On this target, the antibody meets a surface of mixed character. A greasy stretch of proline, isoleucine, tyrosine and phenylalanine runs beside several acidic residues, with a histidine and a glycine close by. A good binder has to cover the greasy part with matching side chains, satisfy the polar groups around it, and avoid setting its own negative charge against the target's.

The target is a DUF2442 domain-containing protein from Selenomonadaceae; the sequence used may be one domain of it.

Target sequence: MRIHPIAVKPLSNYILSVTFSNGEHRHFDVKPYLDIPFFTPLKNMEEFKQVFVNDFTVEWKNGRDIAPHELYDGSVSAPTSV

The binder is an antibody Fv, with a heavy-chain domain (HC) and a light-chain domain (LC).

Starting design: VH: QVQLQESGPGLVAPSQSLSITCTVSGFSLTSYNVNWVRQPPGKGLEWLGMIYHNGNTNYNSALKSRLSISKDNSKSQVFLKMNSLHTDDTARYYCARGVADLMDYWGQGTTVTVSS VL: DIVLTQSPASLSASVGETVTITCRASGNINKYLAWYQQKQGKSPQLLVYYTNYLADGVPSRFSGSGSGTQYSLKINSLQPDDFGSYYCQHASFPYTFGGGTKLEIK

Structure prediction before any mutation:
Amino acid sequence: MRIHPIAVKPLSNYILSVTFSNGEHRHFDVKPYLDIPFFTPLKNMEEFKQVFVNDFTVEWKNGRDIAPHELYDGSVSAPTSV
Amino acid sequence: QVQLQESGPGLVAPSQSLSITCTVSGFSLTSYNVNWVRQPPGKGLEWLGMIYHNGNTNYNSALKSRLSISKDNSKSQVFLKMNSLHTDDTARYYCARGVADLMDYWGQGTTVTVSS
Amino acid sequence: DIVLTQSPASLSASVGETVTITCRASGNINKYLAWYQQKQGKSPQLLVYYTNYLADGVPSRFSGSGSGTQYSLKINSLQPDDFGSYYCQHASFPYTFGGGTKLEIK
Repeated sequence: MRIHPIAVKPLSNYILSVTFSNGEHRHFDVKPYLDIPFFTPLKNMEEFKQVFVNDFTVEWKNGRDIAPHELYDGSVSAPTSV
Repeated sequence: QVQLQESGPGLVAPSQSLSITCTVSGFSLTSYNVNWVRQPPGKGLEWLGMIYHNGNTNYNSALKSRLSISKDNSKSQVFLKMNSLHTDDTARYYCARGVADLMDYWGQGTTVTVSS
Repeated sequence: DIVLTQSPASLSASVGETVTITCRASGNINKYLAWYQQKQGKSPQLLVYYTNYLADGVPSRFSGSGSGTQYSLKINSLQPDDFGSYYCQHASFPYTFGGGTKLEIK
């Protein structure tokens, strides 16, 4: 596995701030996923915030996860901290 | 209502290029990915590649050198280009909406025949 | 790249029967497996995703199962509308499809 998440932080509006193994910081928009029944429980913001990196990818405490390639290739570069 | 519709040339000569347009409605190309899949007559499905909502692309490893996927978010269009066509590229070509590694809505497909 | 091997390649069954179609991966795909149904002359449609979740509008007589490298789709009480081809697809990038299973009416 080449590029994968090493840290994650939940932001407002269902955005994840993800740090990848290559040093990049990227933002991933989870909102489109919430229309899929597998991910619908994450509409609850308290559930959405219970997010962490497992040995492989980003996972929520309720057992949902997103594949590493989706997180990396489907994210955008994070804005410089302001 | 989510819809995708492919539009292509029908008949193309070998060694030429294929261009297919996928026109979408009912969702934004800035929120969802789009996949391209083909199916030769009487055969199975072959994933060709995808374009992410952010504009990044990924391709089938065996076809990568011949494929280009692009989009115009404001026109709700996704474009597939395939160079150096061979008769084996004869197939029905589909675009499909992508999210969470799924292809949840498909177009009806367009048939492309590569023949002299 | 992961190769998906479907079996059987084709089968014949009668309305009311129960059938099982299998999909074996050449490596662990971590339950990132979907099933698509394609009726003759039509586009594929998402049927099952993440191994065992049904897409919207899919009857409960369809069920998926599996883990690691071994996955299956079970169709209970076959209906006339179920005949067609079935494809598995994995998401351990890059995406690939299985070779398909053609389900024909006996």

Residues are numbered sequentially along each chain, so antibody numbering schemes do not apply. Every structure and every change in binding described here is computed by a model; none has been measured.

In the starting model, HC Y32 and V99 lie on target P32, and V99 also reaches Y33 and I36. The second heavy-chain loop (Y52, H53, N54, N56, N58) surrounds target D73 and G74. HC D101 sits by target H69 and E70. On the light chain, Y49, Y50 and Y53 cover target F38, Y32 meets D65 and A67, and F93 and Y95 meet H69. This design is the first template. Each candidate is compared with the current template and replaces it only if it is predicted to bind better.

What consequence does HC D101->T / LC Y49->M have for the binding of the binder to the target?
Prediction: Binding becomes stronger, and this candidate becomes the template.
HC D101, in the third heavy-chain loop, hydrogen-bonds to target H69 but also holds its negative charge close to that of E70. T101 gives up the hydrogen bond and still packs on E70. LC Y49, a framework residue, packs on target I36 and F38 and hydrogen-bonds to the backbone of F38; M49 loses that bond but packs on I36, P37 and F38. Relief of the charge repulsion at E70 may contribute, but the two substitutions are not separated.

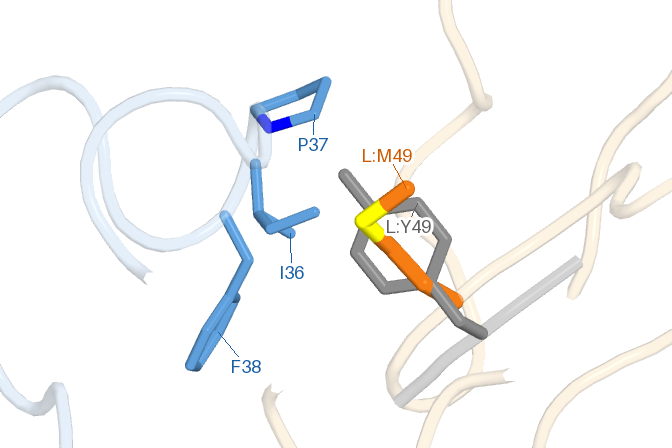
LC Y49->M beside target I36, P37 and F38, with the old side chain in gray, the new one in orange and the target residues in blue. Each close-up shows one of several predicted models, with close polar atoms joined by dashes; the text counts only contacts that most of the models share.

Which direction does the affinity for the target move with HC Y32->M / HC Y52->K?
Prediction: Downward, by a large margin; the template stays.
In the template, HC Y32 (first loop) packs on target P32, and HC Y52 (second loop) packs on D73 and G74. With M32 and K52, the model no longer settles on a pose it trusts, so there are no new contacts to read. Lysine could in principle attract the nearby acids, yet that is not enough to rescue this pair. Losing two aromatic rings at once is a plausible reason.

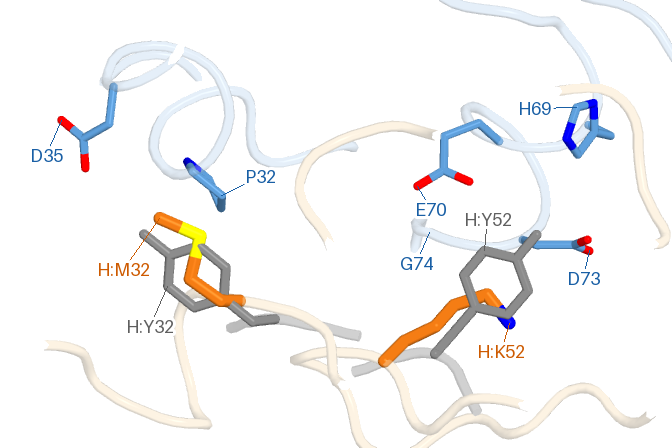
HC Y52->K and HC Y32->M, shown with target P32, D35, H69, E70, D73 and G74.

Is the binding of the binder to the target lower or higher after HC S31->G / LC L54->Q?
Prediction: Lower; the template is kept.
HC S31 only grazes target P32, and so does G31. LC L54, in the second light-chain loop, has an equally light touch on target P37, and Q54 repeats it. Elsewhere the model even gains packing, from HC H53 onto G74 and from LC D56 onto P37. These contacts do not explain the drop, and the pair does not show which substitution is responsible.

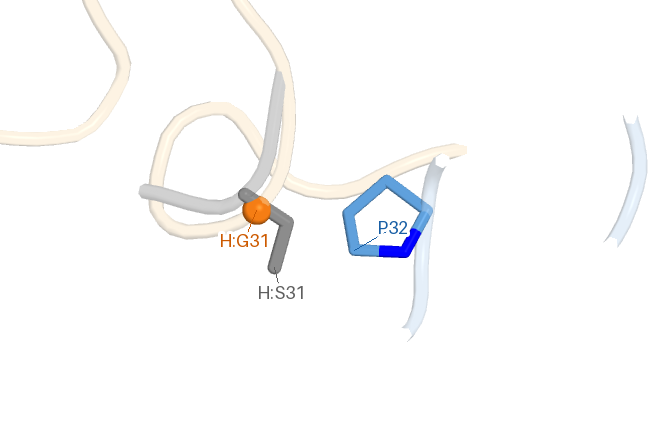
HC S31->G near target P32.

What consequence does HC Y52->K / LC Y95->R have for the binding of the binder to the target?
Prediction: Binding becomes much weaker, so the template does not change.
HC Y52 packs on target D73 and G74, while LC Y95, in the third light-chain loop, packs on and hydrogen-bonds to H69. Both replacements bring positive charge to a neighborhood that contains acids, which looks sensible on paper. The model nevertheless finds no reliable pose. Perhaps the charge cannot make up for the lost aromatic surface, though either position could be the cause.

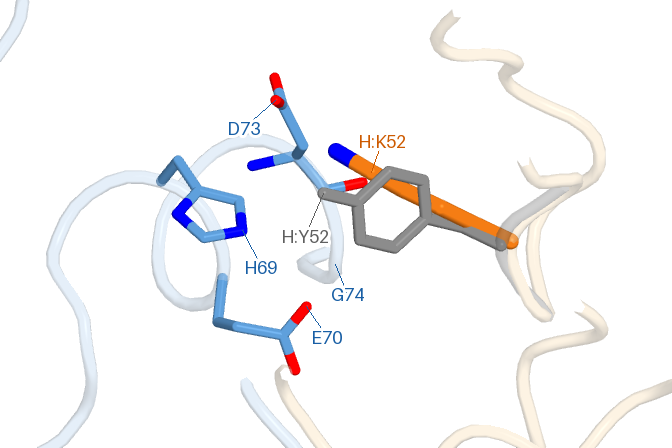
HC Y52->K laid onto the earlier design's pose, with target H69, E70, D73 and G74.

Which direction does the affinity for the target move with LC Y50->D / LC A91->P?
Prediction: Sharply downward; the template remains in place.
LC Y50, in the second loop, packs on target F38 and F39. LC A91, in the third loop, makes only slight contact with H69. No dependable pose comes back for D50 with P91. A charged aspartate is a poor partner for two phenylalanines, which probably hurts, but proline also restricts the backbone and may share the blame.

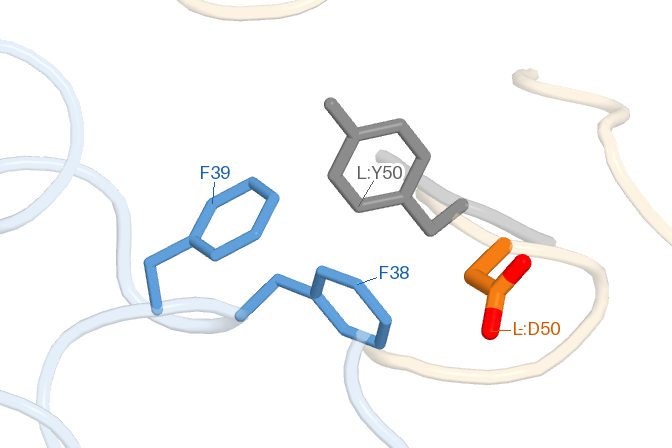
LC Y50->D facing target F38 and F39.

Is the binding of the binder to the target lower or higher after LC Y50->F / LC Y95->V?
Prediction: Much lower; the template is retained.
Here the pose can be read. F50 packs on target F38 and F39 just as Y50 did. V95, by contrast, has no steady contact with the target, where Y95 packed on and hydrogen-bonded to H69. On the heavy chain, Y32 gains a hydrogen bond to D35 and A100 gains packing on E70, but A100 leaves F39 and T101 leaves E70. The contacts point toward position 95 as the weak spot, without proving it.

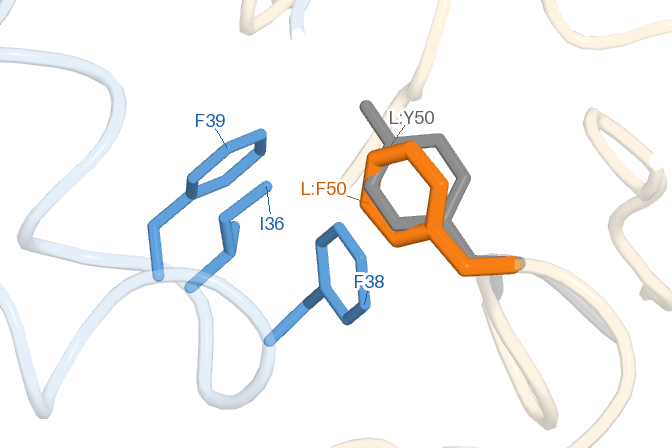
LC Y50->F with target I36, F38 and F39.

What consequence does LC D56->Y / LC F93->D have for the binding of the binder to the target?
Prediction: Binding becomes weaker, and the template stands.
LC D56 hardly meets target P37; Y56 packs on it and hydrogen-bonds to T40. LC F93 packs on H69, whereas D93 turns to target R2 and forms a salt bridge. HC Y52 also gains packing on E70, and the LC A91 backbone gains a hydrogen bond to H69. Against this, HC N58 loses its hydrogen bond to D73 and LC Y95 loses its own to H69. The new contacts apparently do not repay the lost ones.

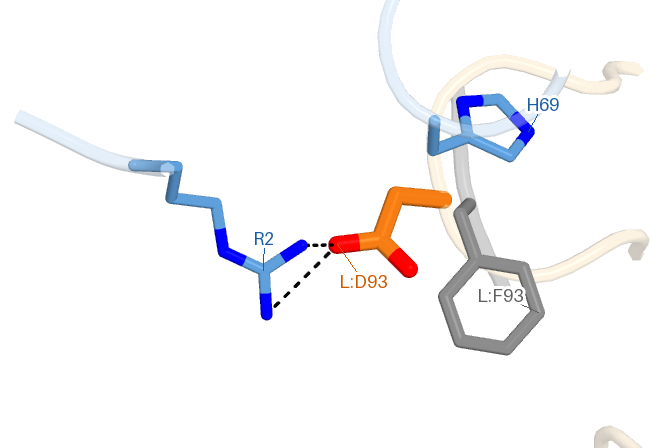
LC F93->D with target R2 and H69.

Which direction does the affinity for the target move with HC N56->L / LC Y32->L?
Prediction: Downward, and strongly; the template is unchanged.
HC N56 hydrogen-bonds to the backbone of target D73. LC Y32, in the first light-chain loop, packs on D65 and A67 and hydrogen-bonds to D65. With leucine at both positions, no pose is convincing. Leucine's side chain cannot form hydrogen bonds, so both polar links would be unavailable, which is a likely part of the problem.

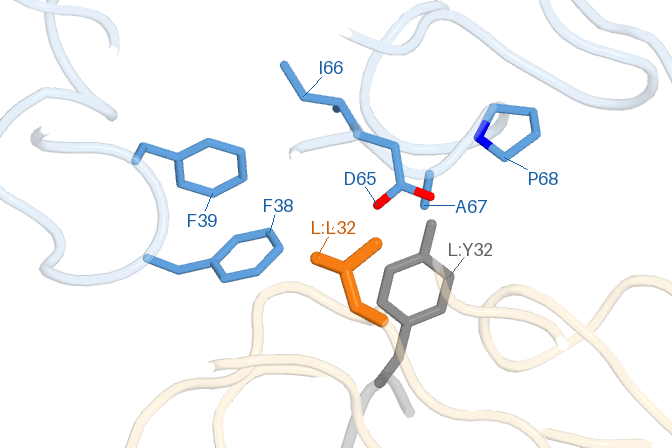
LC Y32->L with target F38, F39, D65, I66, A67 and P68.

Is the binding of the binder to the target lower or higher after HC Y32->M / LC A91->P?
Prediction: Far lower; the template holds.
HC Y32 packs on target P32, and LC A91 brushes H69. Once more the model offers no pose worth trusting. Methionine is greasy and flexible but lacks a ring, so it may be a poor stand-in for tyrosine against proline. Both substitutions have appeared in other failing pairs, however, and neither has been tested alone.

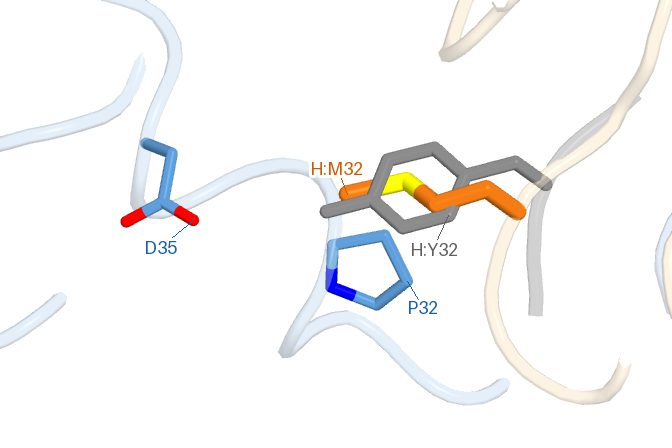
HC Y32->M near target P32 and D35.

What consequence does HC Y52->S / HC T101->P have for the binding of the binder to the target?
Prediction: Binding becomes much weaker; the template is not replaced.
HC Y52 packs on target D73 and G74, and HC T101 packs on E70. Serine keeps a hydroxyl but has almost none of tyrosine's surface, and proline stiffens the third loop. The pose is again unreliable. The loss of bulk at position 52 is a reasonable suspect, with P101 an equally open one.

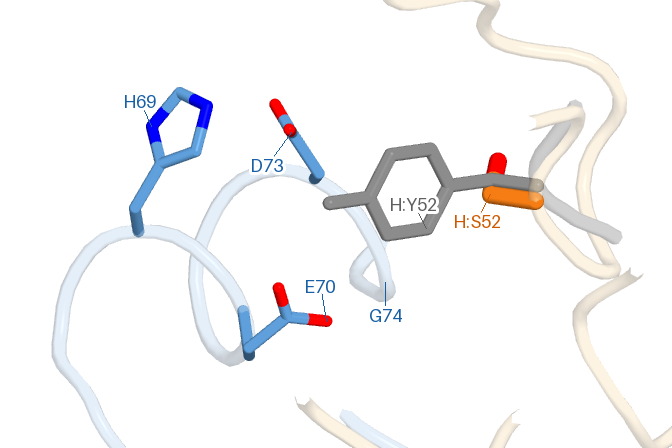
HC Y52->S with target H69, E70, D73 and G74.

Which direction does the affinity for the target move with HC Y32->N / LC Y32->R?
Prediction: A long way downward; the template carries on.
These two tyrosines share a number but sit on different chains. HC Y32 packs on target P32; LC Y32 packs on D65 and A67 and hydrogen-bonds to D65. Arginine could be expected to pair with the acid at D65, but the model gives no secure pose in which to see it. The likely common thread is the loss of an aromatic ring from each first loop.

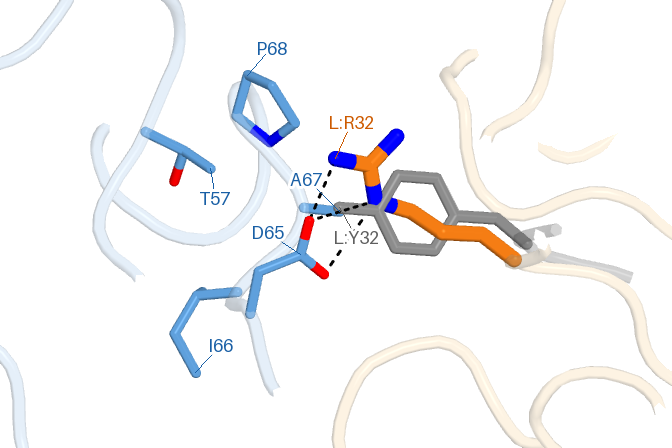
LC Y32->R with target T57, D65, I66, A67 and P68.

Is the binding of the binder to the target lower or higher after HC N54->A / HC N58->D?
Prediction: Neither; it is about the same, so the template stays.
HC N54 hydrogen-bonds to the backbone of target D73 and S75, while A54 only skims D73, S75 and V76. HC N58 hydrogen-bonds to D73, while D58 places a like charge near it. Those changes look unfavorable. In return, HC H53 packs on G74 and HC N56 hydrogen-bonds to D73. These gains may offset the losses, which suggests that this loop has some slack.

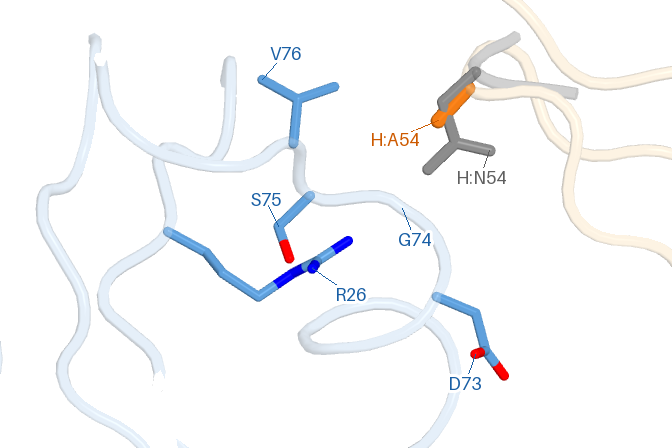
HC N54->A with target R26, D73, G74, S75 and V76.

What consequence does LC D56->V / LC Y95->I have for the binding of the binder to the target?
Prediction: Binding becomes weaker; the template is kept.
V56 packs on target P37, which D56 barely reached. I95 has no steady contact, whereas Y95 packed on and hydrogen-bonded to H69. HC H53 gains packing on G74 and the LC A91 backbone gains a hydrogen bond to H69, but HC A100 loses its packing on F39. A greasy side chain without tyrosine's ring or hydroxyl seems a poor replacement at position 95.

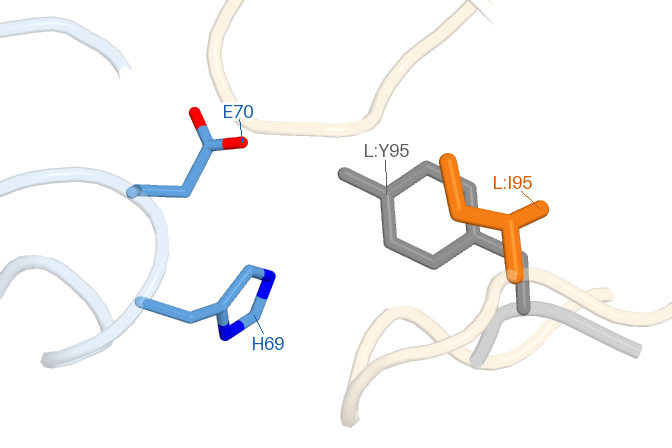
LC Y95->I near target H69 and E70.

Which direction does the affinity for the target move with HC Y52->D / LC Y50->G?
Prediction: Steeply downward; the template does not move.
HC Y52 packs on target D73 and G74; LC Y50 packs on F38 and F39. The model has no confidence in where the altered binder sits. D52 would bring negative charge toward an acidic area, and G50 has no side chain to cover the phenylalanines. Either could be damaging, and the pair cannot tell them apart.

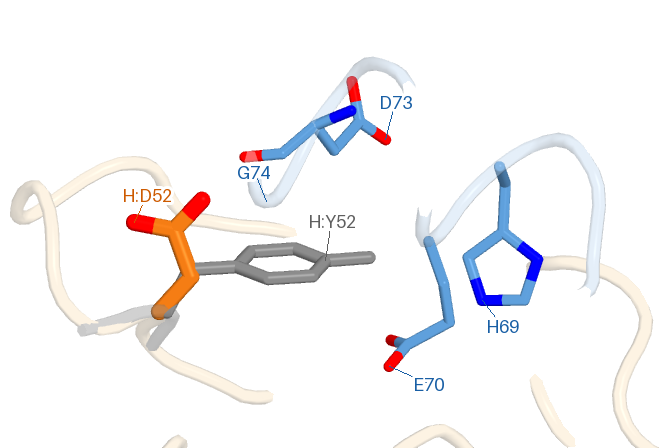
HC Y52->D laid onto the earlier design's pose, with target H69, E70, D73 and G74.

Is the binding of the binder to the target lower or higher after HC S31->T / LC I29->V?
Prediction: Higher, and this candidate becomes the new template.
HC S31 grazes target P32, while T31 packs on it. LC position 29 has no steady contact with the target before or after the substitution. Threonine's extra methyl group probably helps at the proline, although an indirect effect of V29 cannot be excluded.

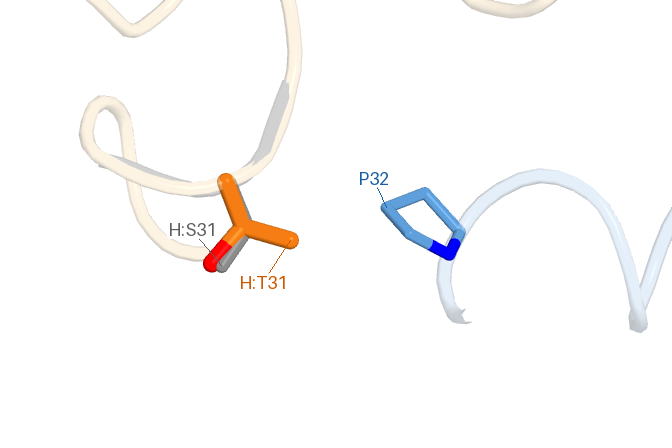
HC S31->T beside target P32.

What consequence does HC Y52->L / LC Y32->L have for the binding of the binder to the target?
Prediction: Binding becomes far weaker; the template survives.
In the current template, HC Y52 packs on target D73 and G74 and hydrogen-bonds to E70, while LC Y32 packs on D65, A67 and P68 and hydrogen-bonds to D65. Now the binder adopts a different pose. L52 packs on N62, and L32 packs on F38, D65, I66 and A67. Leucine finds greasy neighbors but cannot replace the tyrosines' polar contacts, which may be why the original arrangement is not held.

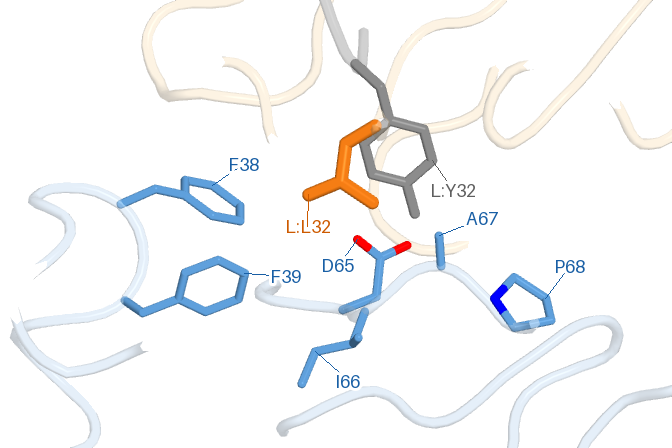
LC Y32->L with target F38, F39, D65, I66, A67 and P68.

Which direction does the affinity for the target move with LC K31->H / LC T51->I?
Prediction: Upward, and this candidate takes over as the template.
LC K31, in the first loop, has no steady contact with the target. H31 packs on F38 and hydrogen-bonds to D65. Position 51 is without steady contact both before and after. Elsewhere, LC Y53 gains a hydrogen bond to R64, and HC Y52 exchanges its hydrogen bond to E70 for packing on it. Histidine, both aromatic and polar, suits a spot between a phenylalanine and an acid, though I51 may also contribute.

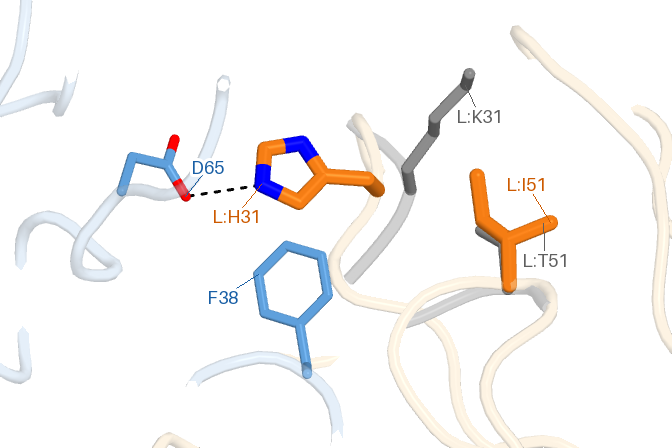
LC K31->H and LC T51->I with target F38 and D65.

Is the binding of the binder to the target lower or higher after HC A100->D / LC Y32->N?
Prediction: Much lower; the template is retained.
HC A100, in the third loop, packs on target Y33 and F39, and its backbone hydrogen-bonds to E70. D100 packs on and hydrogen-bonds to Y33 but loses the other two contacts. LC N32 just touches A67, where Y32 packed on D65, A67 and P68 and hydrogen-bonded to D65. HC Y52 regains a hydrogen bond to E70, LC Y53 packs on P37, and the LC A91 backbone bonds to H69. These gains seem too small to cover the loss of contact at both sites.

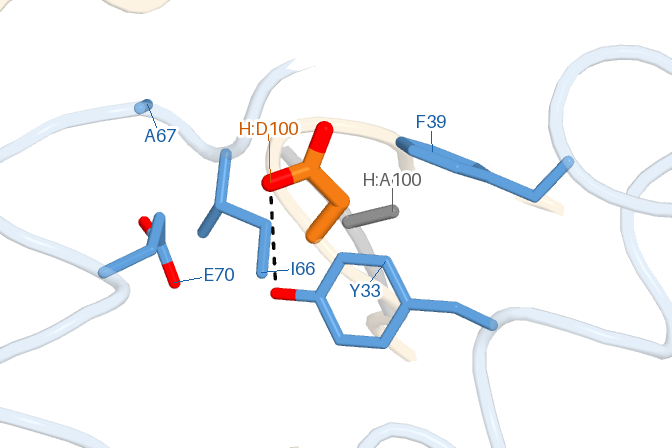
HC A100->D with target Y33, F39, I66, A67 and E70.

The best design overall is therefore the template that came from LC K31->H / LC T51->I. It differs from the start by HC S31->T and D101->T, and by LC I29->V, K31->H, Y49->M and T51->I. It is predicted to bind far better than the starting design, and its modelled interface is confident.

Final design: VH: QVQLQESGPGLVAPSQSLSITCTVSGFSLTTYNVNWVRQPPGKGLEWLGMIYHNGNTNYNSALKSRLSISKDNSKSQVFLKMNSLHTDDTARYYCARGVATLMDYWGQGTTVTVSS VL: DIVLTQSPASLSASVGETVTITCRASGNVNHYLAWYQQKQGKSPQLLVMYINYLADGVPSRFSGSGSGTQYSLKINSLQPDDFGSYYCQHASFPYTFGGGTKLEIK

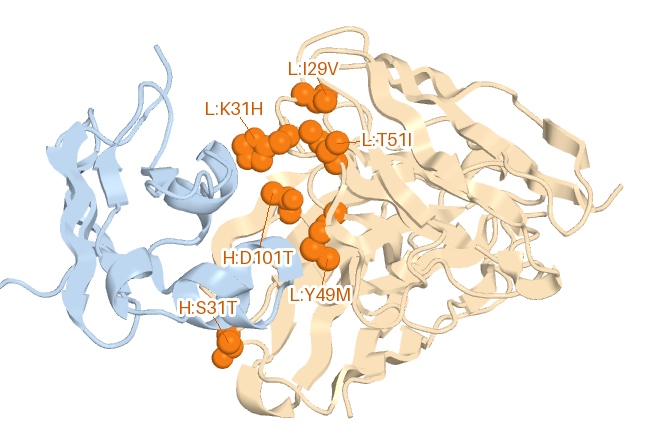
The whole final complex, with the target in pale blue, the binder in pale orange and the side chains that differ from the start as orange spheres.

What does this target want from a binder? The predictions favor tyrosines at a few key positions. HC Y52, over target E70, D73 and G74, fails as lysine, serine, aspartate or leucine. HC Y32, on target P32, fails as methionine or asparagine. LC Y32, at D65, A67 and P68, fails as leucine, arginine or asparagine. Each of these was changed along with a partner, so the pattern is strong but not proof for any one position.

LC position 50 needs an aromatic ring over F38 and F39: phenylalanine keeps the packing, while pairs containing aspartate or glycine do badly. LC Y95 serves H69 and E70, and arginine, valine and isoleucine all appear in weaker candidates. At LC 93, phenylalanine on H69 looks preferable to aspartate, even though aspartate finds a salt bridge elsewhere.

Smaller refinements also matter. Threonine at HC 31 fits against P32, an uncharged threonine at HC 101 fits beside E70, methionine at LC 49 fits the greasy patch, and histidine at LC 31 links F38 with D65. The asparagines at HC 54 and 58 appear more forgiving, at least when changed together.

What the predictions advise against is negative charge from the binder near E70 or against the phenylalanines, proline at LC 91 or HC 101, and trading a well-placed tyrosine for charge alone, even a positive charge facing acids. New contacts at the edge, such as those at LC 56, are no sign of better binding if the central ones are lost.